The target is an OmpH family outer membrane protein from Bacteroidota.

Target sequence: MQRTLATLTFCAAALFATAQSREIKVVDTDAMRVSATKHTELVHKTVTLDADQRAKVQEVYMNYERQLDGLNQRFEIGGLSKEEREAEMAPQWASLERMVDEQLATILNPEQLGKWQEARR

Starting nanobody, numbered sequentially along its chain: QVQLVESGGGLVQAGGSLRLSCAASGITSNLPFMAWYRQDPGKQRALVARIMSIGNTDYDDSVKGRFTISRDNAKNTVHLQMNSLKPEDTAVYYCNAYDADSERKYWGQGTQVTVSS

Predicted starting complex, target first:
């Protein structure tokens, strides 16, 4: 959904702008691809994705990794310790995970979604 | 509301292993992450490992390759498998979780891990 994506992008961009926008660069890395593929394979093993669904699920997890990396970079540039950052980052992490859940719900059919939700319990 | 109860701490010889466990109760929503912290006397609590409900993990550099965090989302439990323990791993270990419904972090009571040489 364009409004949901734009809202999350705007909030993330605003946070980067207030911290140090010129020092934050999010570039896809092999580590991000490995992580996104691992998550996608788990969904596939659980619910059996078709090729179109597999590509879309991969994109969901890549986007998650990009946003997480940008968030982590913002707090590293800000000079806060991991512990200090955690208190401020906790709601942001929760929001990113909700975003993944919402996006998967638009990709999986009702039977697949039920299986996925049961397996994640 | 949310209560965290740790178990599995104790005394172990260097090179040994321990498995810490933490059970969350009073849950009204998902726990986006759970974590283990340690506290040395006179110091602030420090992150040891964190795991998100999606499965991503973050480890302190000193424990990478030796400790493994895992979680069971259905039971709202988190575990820390501690291998190749060293005397410097001696500390009180605390379970930590974030509850999305209350938007608050919760802490367990702590469990002592003592590694003798």
């Amino acid at each position: 959904m364009q409004r949901t994506l734009a809202t999350l992008t705007f909030c993330a961009a605003a946070l980067f702008a207030t911290a140090q926008s010129r020092e934050i660069k999010v570039v896809d890395t092999d580590a991000m691809r490995v992580s996104a593929t691992k998550h996608t394979e788990l969904v596939h093993k659980t619910v059996t994705l078709d090729a179109d669904q597999r590509a879309k699920v991969q994109e969901v997890y890549m986007n998650y990794e990009r946003q997480l990396d940008g968030l982590n970079q913002r707090f590293e540039i800000g000079g806060l310790s991991k512990e200090e950052r955690e208190a401020e980052m906790a709601p942001q992490w929760a929001s990113l995970e909700r975003m993944v859940d919402e996006q998967l719900a638009t990709i999986l059919n009702p039977e697949q979604l039920g299986k996925w939700q049961e397996a994640r319990r | 509301q949310v209560q965290l109860v740790e178990s599995g701490g104790g005394l172990v010889q260097a090179g040994g292993s321990l498995r810490l466990s933490c059970a969350a109760s009073g849950i009204t929503s998902n726990l986006p992450f759970m974590a283990w912290y340690r506290q040395d006397p006179g110091k602030q609590r420090a992150l040891v490992a964190r795991i998100m409900s999606i499965g991503n993990t973050d480890y302190d550099d000193s424990v990478k390759g030796r400790f493994t965090i895992s979680r069971d989302n259905a039971k709202n439990t988190v575990h820390l498998q501690m291998n190749s323990l060293k005397p410097e791993d001696t500390a009180v270990y605390y379970c930590n979780a974030y509850d999305a419904d209350s938007e608050r972090k919760y802490w367990g009571q702590g469990t002592q891990v003592t590694v003798s040489s």

All structures here are predictions, and each verdict on binding is computed from their interfaces rather than measured.

What happens if the nanobody takes isoleucine in place of Ser29, leucine in place of Ile54 and aspartate in place of Tyr98? The mutant is a better predicted binder and becomes the template. In CDR2, Leu54 keeps the backbone hydrogen bonds to target His39 and Glu97 and still nestles against Tyr61 and Tyr64, trading contact with Val100 for packing on His39. Ile29 in CDR1 only grazes the target, and Asp98 in CDR3 gives up the tyrosine's contact with target Ala90. The pose shifts too, costing binder Arg50 its salt bridge to target Glu86, so no single change can claim the gain.

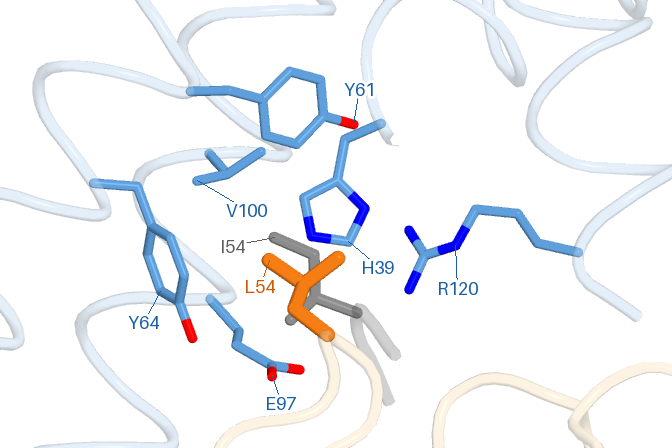
Leucine in place of Ile54 near target His39, Tyr61, Tyr64 and Glu97, with the old side chain gray, the new one orange and target residues blue. The close-ups each come from a single predicted structure, whose polar contacts are dashed; the description keeps to bonds found in a majority of the models.

How does the template take tryptophan in place of Phe33 and isoleucine in place of Asn56? It becomes a far poorer predicted binder, with no reliable pose. Phe33 had rested on target Ala90, and Asn56 on target Leu68 and Trp93. A larger ring or a branched, nonpolar side chain may fit badly there.

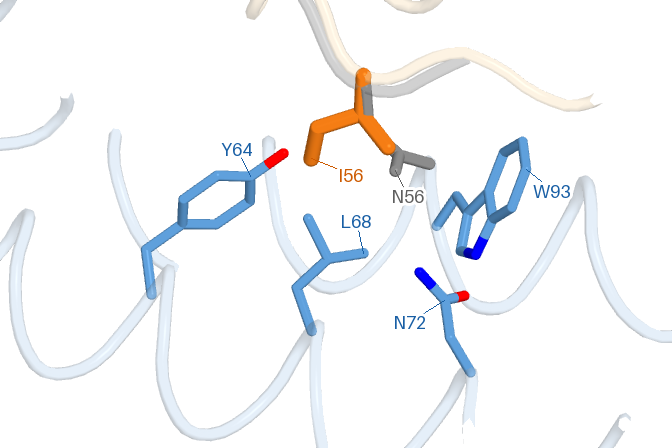
Isoleucine in place of Asn56, laid onto the template's pose, near target Tyr64, Leu68, Asn72 and Trp93.

What about phenylalanine in place of Asn30 and glycine in place of Pro32? These CDR1 changes are predicted to diminish binding sharply. Phe30 loses the asparagine's faint touch on target Arg120, while Gly32 merely brushes target Glu97. The pose moves, and binder Asn56 leaves target Trp93. Pro32 had no steady contact to lose, so its rigid ring may serve to shape the loop.

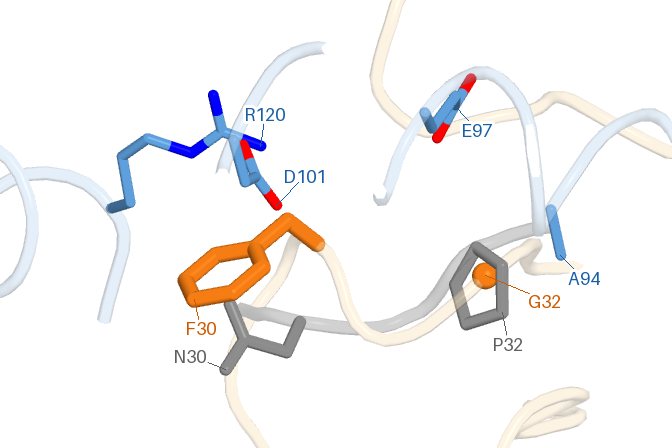
Phenylalanine in place of Asn30 and glycine in place of Pro32, near target Ala94, Glu97 and Arg120.

What follows from threonine in place of Ile29, glycine in place of Ser53 and phenylalanine in place of Leu54? The result is a much poorer predicted binder that the model cannot place with confidence. Ser53 and Leu54 had both offered backbone hydrogen bonds to target Glu97. Glycine could loosen that stretch, and phenylalanine could crowd the target's tyrosines.

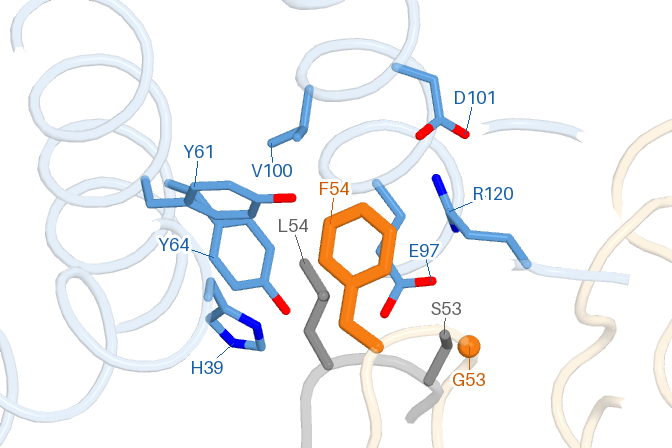
Phenylalanine in place of Leu54 and glycine in place of Ser53, near target His39, Tyr61, Tyr64 and Glu97.

Does binding respond to valine in place of Ile29 and methionine in place of Leu54? The pair is predicted to diminish it. Val29 loses a marginal contact with target Arg120 and Arg121, but Met54 keeps all of leucine's partners and adds target Val100. The contacts do not readily explain the decline.

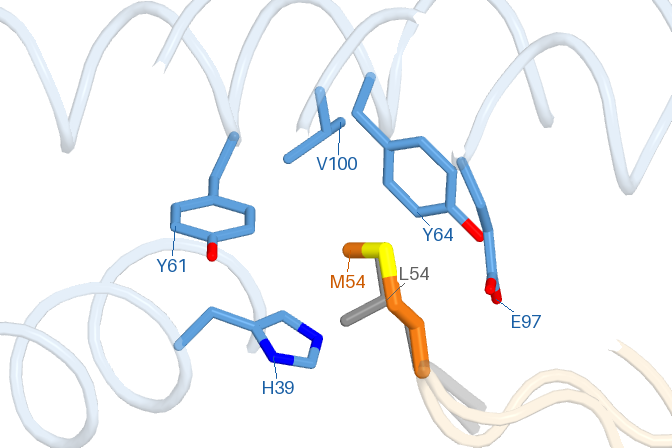
Methionine in place of Leu54, near target His39, Tyr61, Tyr64, Glu97 and Val100.

And tryptophan in place of Thr28, with threonine in place of Ser53? Predicted binding is essentially unchanged, so the template stays. Trp28 gains a contact with target Arg121, and Thr53 adds a side-chain hydrogen bond to target Glu97. Binder Arg50, however, loses its bond to the backbone of target Glu86, which may offset those gains.

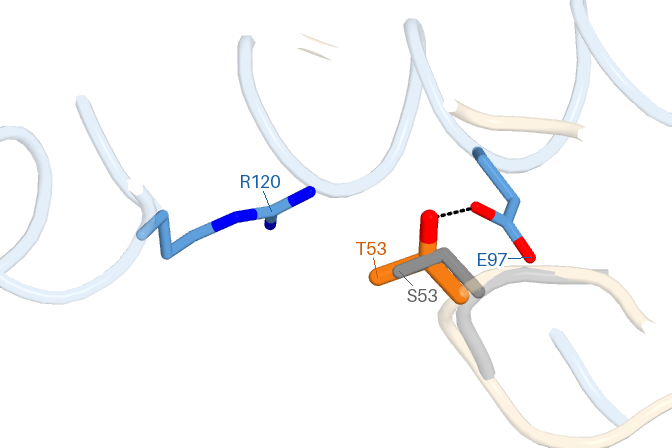
Threonine in place of Ser53, near target Glu97 and Arg120.

How do tyrosine in place of Leu54 and serine in place of Asn56 fare? They make a far poorer predicted binder, without a dependable pose. Tyrosine may be too bulky for leucine's seat among target His39, Tyr61 and Tyr64, and serine may be too short to reach target Leu68 and Trp93.

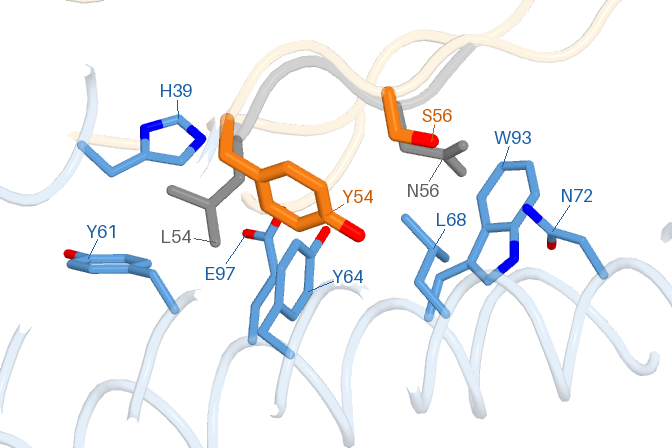
Tyrosine in place of Leu54 and serine in place of Asn56, laid onto the template's pose, near target His39, Tyr61, Tyr64, Leu68 and Trp93.

What do methionine in place of Pro32 and tyrosine in place of Arg50 do? They are predicted to diminish binding greatly, and the docking becomes uncertain. Arg50 in CDR2 had lain against target Trp93 while hydrogen bonding to the backbone of Glu86. Tyrosine lacks its charge and flexible reach, though losing the proline could matter as well.

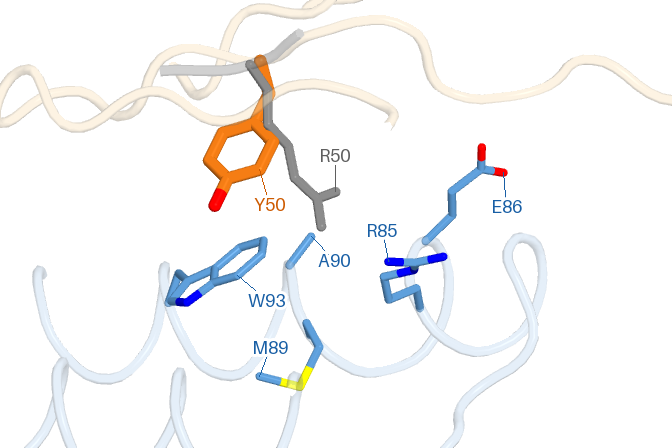
Tyrosine in place of Arg50, near target Arg85, Glu86, Ala90 and Trp93.

Where do lysine in place of Ser53 and histidine in place of Asn56 lead? This mutant is a better predicted binder and takes over as the template. His56 retains the packing on target Leu68 and Trp93 and adds a hydrogen bond to Asn72, as suits a ring that is both flat and polar. Lys53 gives up a backbone bond and only skims target Glu97, Arg120 and Arg121, while binder Arg50 loses its bond to target Glu86. Histidine looks the likelier contributor, but neither change is tested alone.

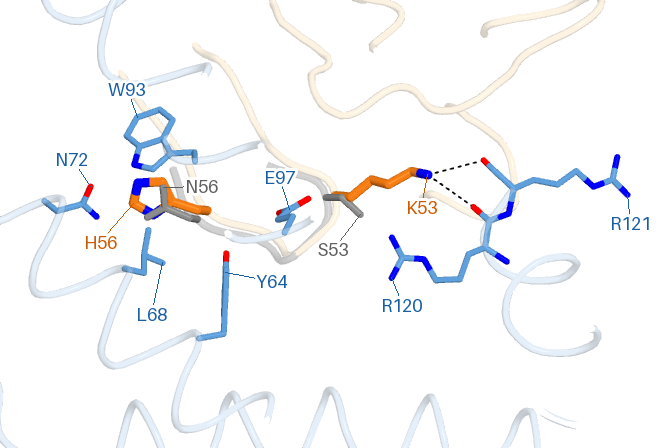
Histidine in place of Asn56 and lysine in place of Ser53, near target Leu68, Asn72, Trp93 and Glu97.

What if asparagine returns in place of His56, alongside phenylalanine in place of Lys105? The mutant is a much poorer predicted binder, and no convincing pose emerges. Lys105 in CDR3 had no steady partner, whereas His56 had engaged target Leu68, Asn72 and Trp93. Losing the histidine is a plausible cause, although an earlier template managed with asparagine.

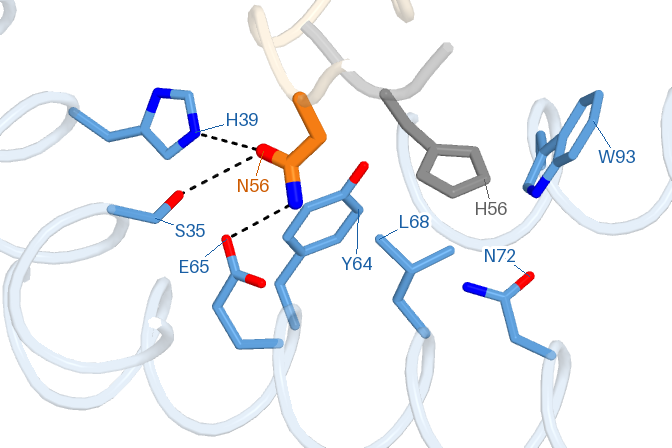
Asparagine in place of His56, near target Tyr64, Leu68, Asn72 and Trp93.

How about methionine in place of Phe33 and phenylalanine in place of Leu54? Together they are predicted to diminish binding severely, leaving the pose unresolved. Phe33 had covered target Ala90 and Ala94, small side chains that let a flat ring lie close to the helix. Methionine may cover them less well, and a ring at binder position 54 may again be too wide.

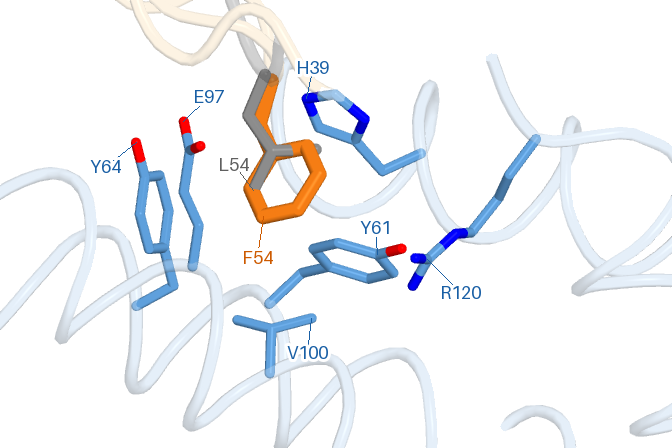
Phenylalanine in place of Leu54, near target His39, Tyr61, Tyr64 and Glu97.

What is the effect of tyrosine in place of Arg50 and isoleucine in place of Asp58? A far poorer predicted binder results, with no trustworthy placement. Arg50 touches the target only lightly in this template, but Asp58 forms a salt bridge with target Arg85 and leans on Trp93. Isoleucine cannot supply that charge pairing, which may be part of the cost.

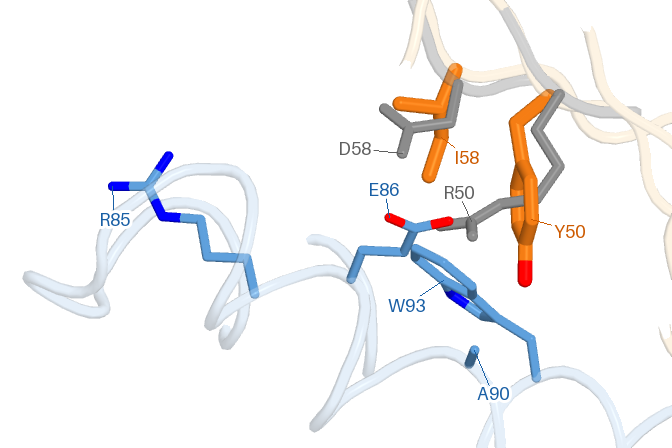
Isoleucine in place of Asp58 and tyrosine in place of Arg50, near target Arg85, Glu86, Ala90 and Trp93.

What comes of leucine in place of Ile29, tyrosine in place of Leu54 and threonine in place of His56? The trio is predicted to diminish binding steeply, and the model settles on no clear pose. Ile29 had no steady contact, so suspicion falls on CDR2. Tyrosine may overfill the space beside target Tyr61 and Tyr64, while threonine lacks histidine's reach toward target Asn72.

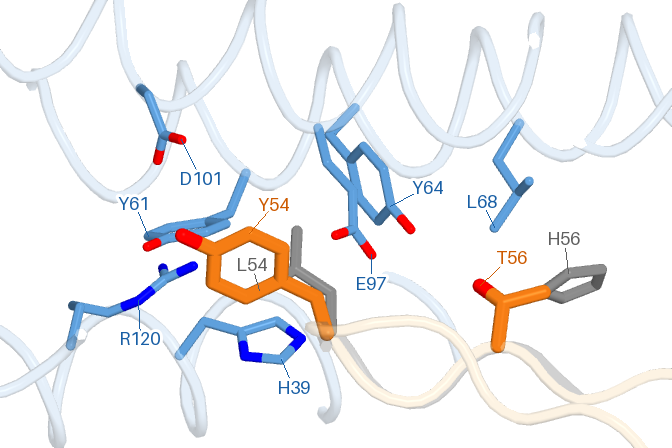
Tyrosine in place of Leu54 and threonine in place of His56, laid onto the template's pose, near target His39, Tyr61, Tyr64 and Leu68.

How does the nanobody respond to asparagine in place of Lys53 and glutamine in place of Leu54? It is a much poorer predicted binder, and its position is uncertain. Lys53 had made only glancing contacts, while Leu54 sat against target Tyr61 and Tyr64. Glutamine is similar in size, but its polar amide probably suits those aromatic rings less well.

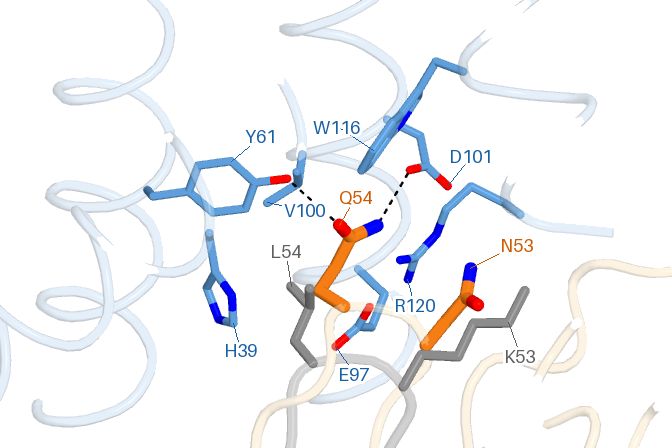
Glutamine in place of Leu54 and asparagine in place of Lys53, near target His39, Tyr61, Glu97 and Val100.

What about tyrosine in place of Asp98 and phenylalanine in place of Lys105? These changes are predicted to boost binding greatly, and the mutant becomes the template. Two charged CDR3 residues with no steady contacts give way to rings: the restored Tyr98 lies on target Ala90 and Pro91, and Phe105 on target Glu86, Ala87 and Ala90. Covering this largely nonpolar patch probably drives the gain.

The pose also shifts. Target Glu83 gains packing from framework Tyr37 and a salt bridge from framework Arg45, while binder Leu54 loses its backbone bond to target Glu97. Phe105 appeared earlier in a much poorer predicted binder, so any benefit seems to depend on having Tyr98, His56 or both.

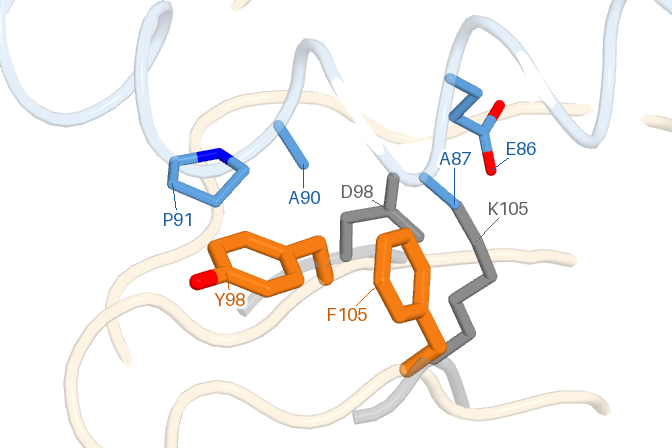
Phenylalanine in place of Lys105 and tyrosine in place of Asp98, with the old binder laid onto the new pose, near target Glu86, Ala87, Ala90 and Pro91.

What happens with alanine in place of Pro32, serine in place of Lys53 and valine in place of Leu54? The mutant is a far poorer predicted binder. Ala32 loses the proline's contact with target Ala94, Ser53 swaps a salt bridge to target Glu97 for hydrogen bonds, and the shorter Val54 lets go of target His39. As the pose moves, CDR1 gains contacts with target Arg120 and Arg121, but binder Phe33 and Tyr37 lose their packing on target Glu86. That seems an unfavorable trade.

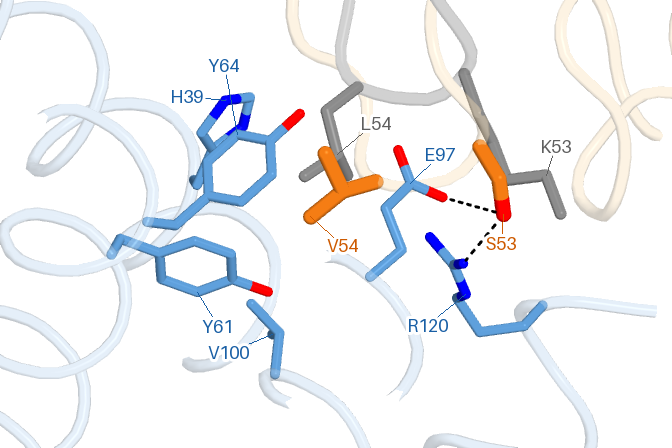
Valine in place of Leu54 and serine in place of Lys53, near target His39, Tyr61, Tyr64 and Glu97.

And alanine in place of Pro32 with asparagine in place of His56? This pairing is predicted to diminish binding heavily. Ala32 again misses target Ala94. Asn56 hydrogen bonds to target His39 and Glu65 but lacks the packing His56 now makes on Tyr64, Glu65 and Leu68. Binder Phe33 and Tyr37 also lose interactions with target Glu86. Hydrogen bonds apparently do not make up for the lost packing, though the two changes cannot be separated.

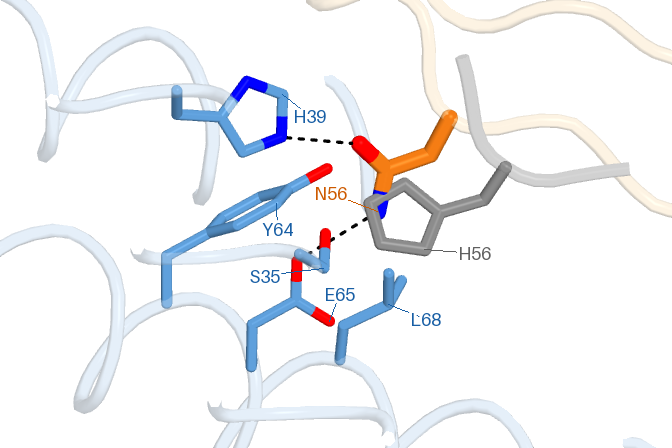
Asparagine in place of His56, near target His39, Tyr64, Glu65 and Leu68.

The best design overall is the template that pairs Tyr98 with Phe105 and also carries Ile29, Lys53, Leu54 and His56. It is a far better predicted binder than the starting nanobody, with a confidently modelled interface.

Final sequence: QVQLVESGGGLVQAGGSLRLSCAASGITINLPFMAWYRQDPGKQRALVARIMKLGHTDYDDSVKGRFTISRDNAKNTVHLQMNSLKPEDTAVYYCNAYDADSERFYWGQGTQVTVSS

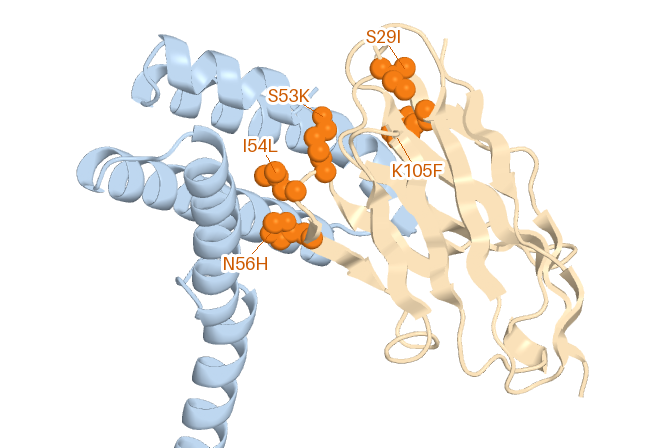
The whole final complex, with the target pale blue, the binder pale orange and side chains that differ from the start as orange spheres.

The predictions favor a binder that covers two neighboring helical surfaces. At one, a medium-sized aliphatic side chain, Leu54, fits against target His39, Tyr61 and Tyr64, and a polar ring, His56, meets target Tyr64, Glu65 and Leu68. At the other, aromatic Tyr98 and Phe105 cover target Ala87, Ala90 and Pro91, with binder Pro32 on target Ala94 and binder Phe33 and Met52 on target Trp93. Positive charges complete the fit: binder Arg45, Arg50 and Lys53 pair with target Glu83, Glu86 and Glu97, respectively.

The predictions disfavor aromatic, polar or shorter side chains at binder position 54, smaller ones in place of His56, and the loss of Pro32, Phe33 or Arg50, although each was tried only alongside other changes. Extra contacts with target Arg120 and Arg121 bring no clear predicted benefit. What this target seems to reward is close packing along its helices, with charges matched to its glutamates.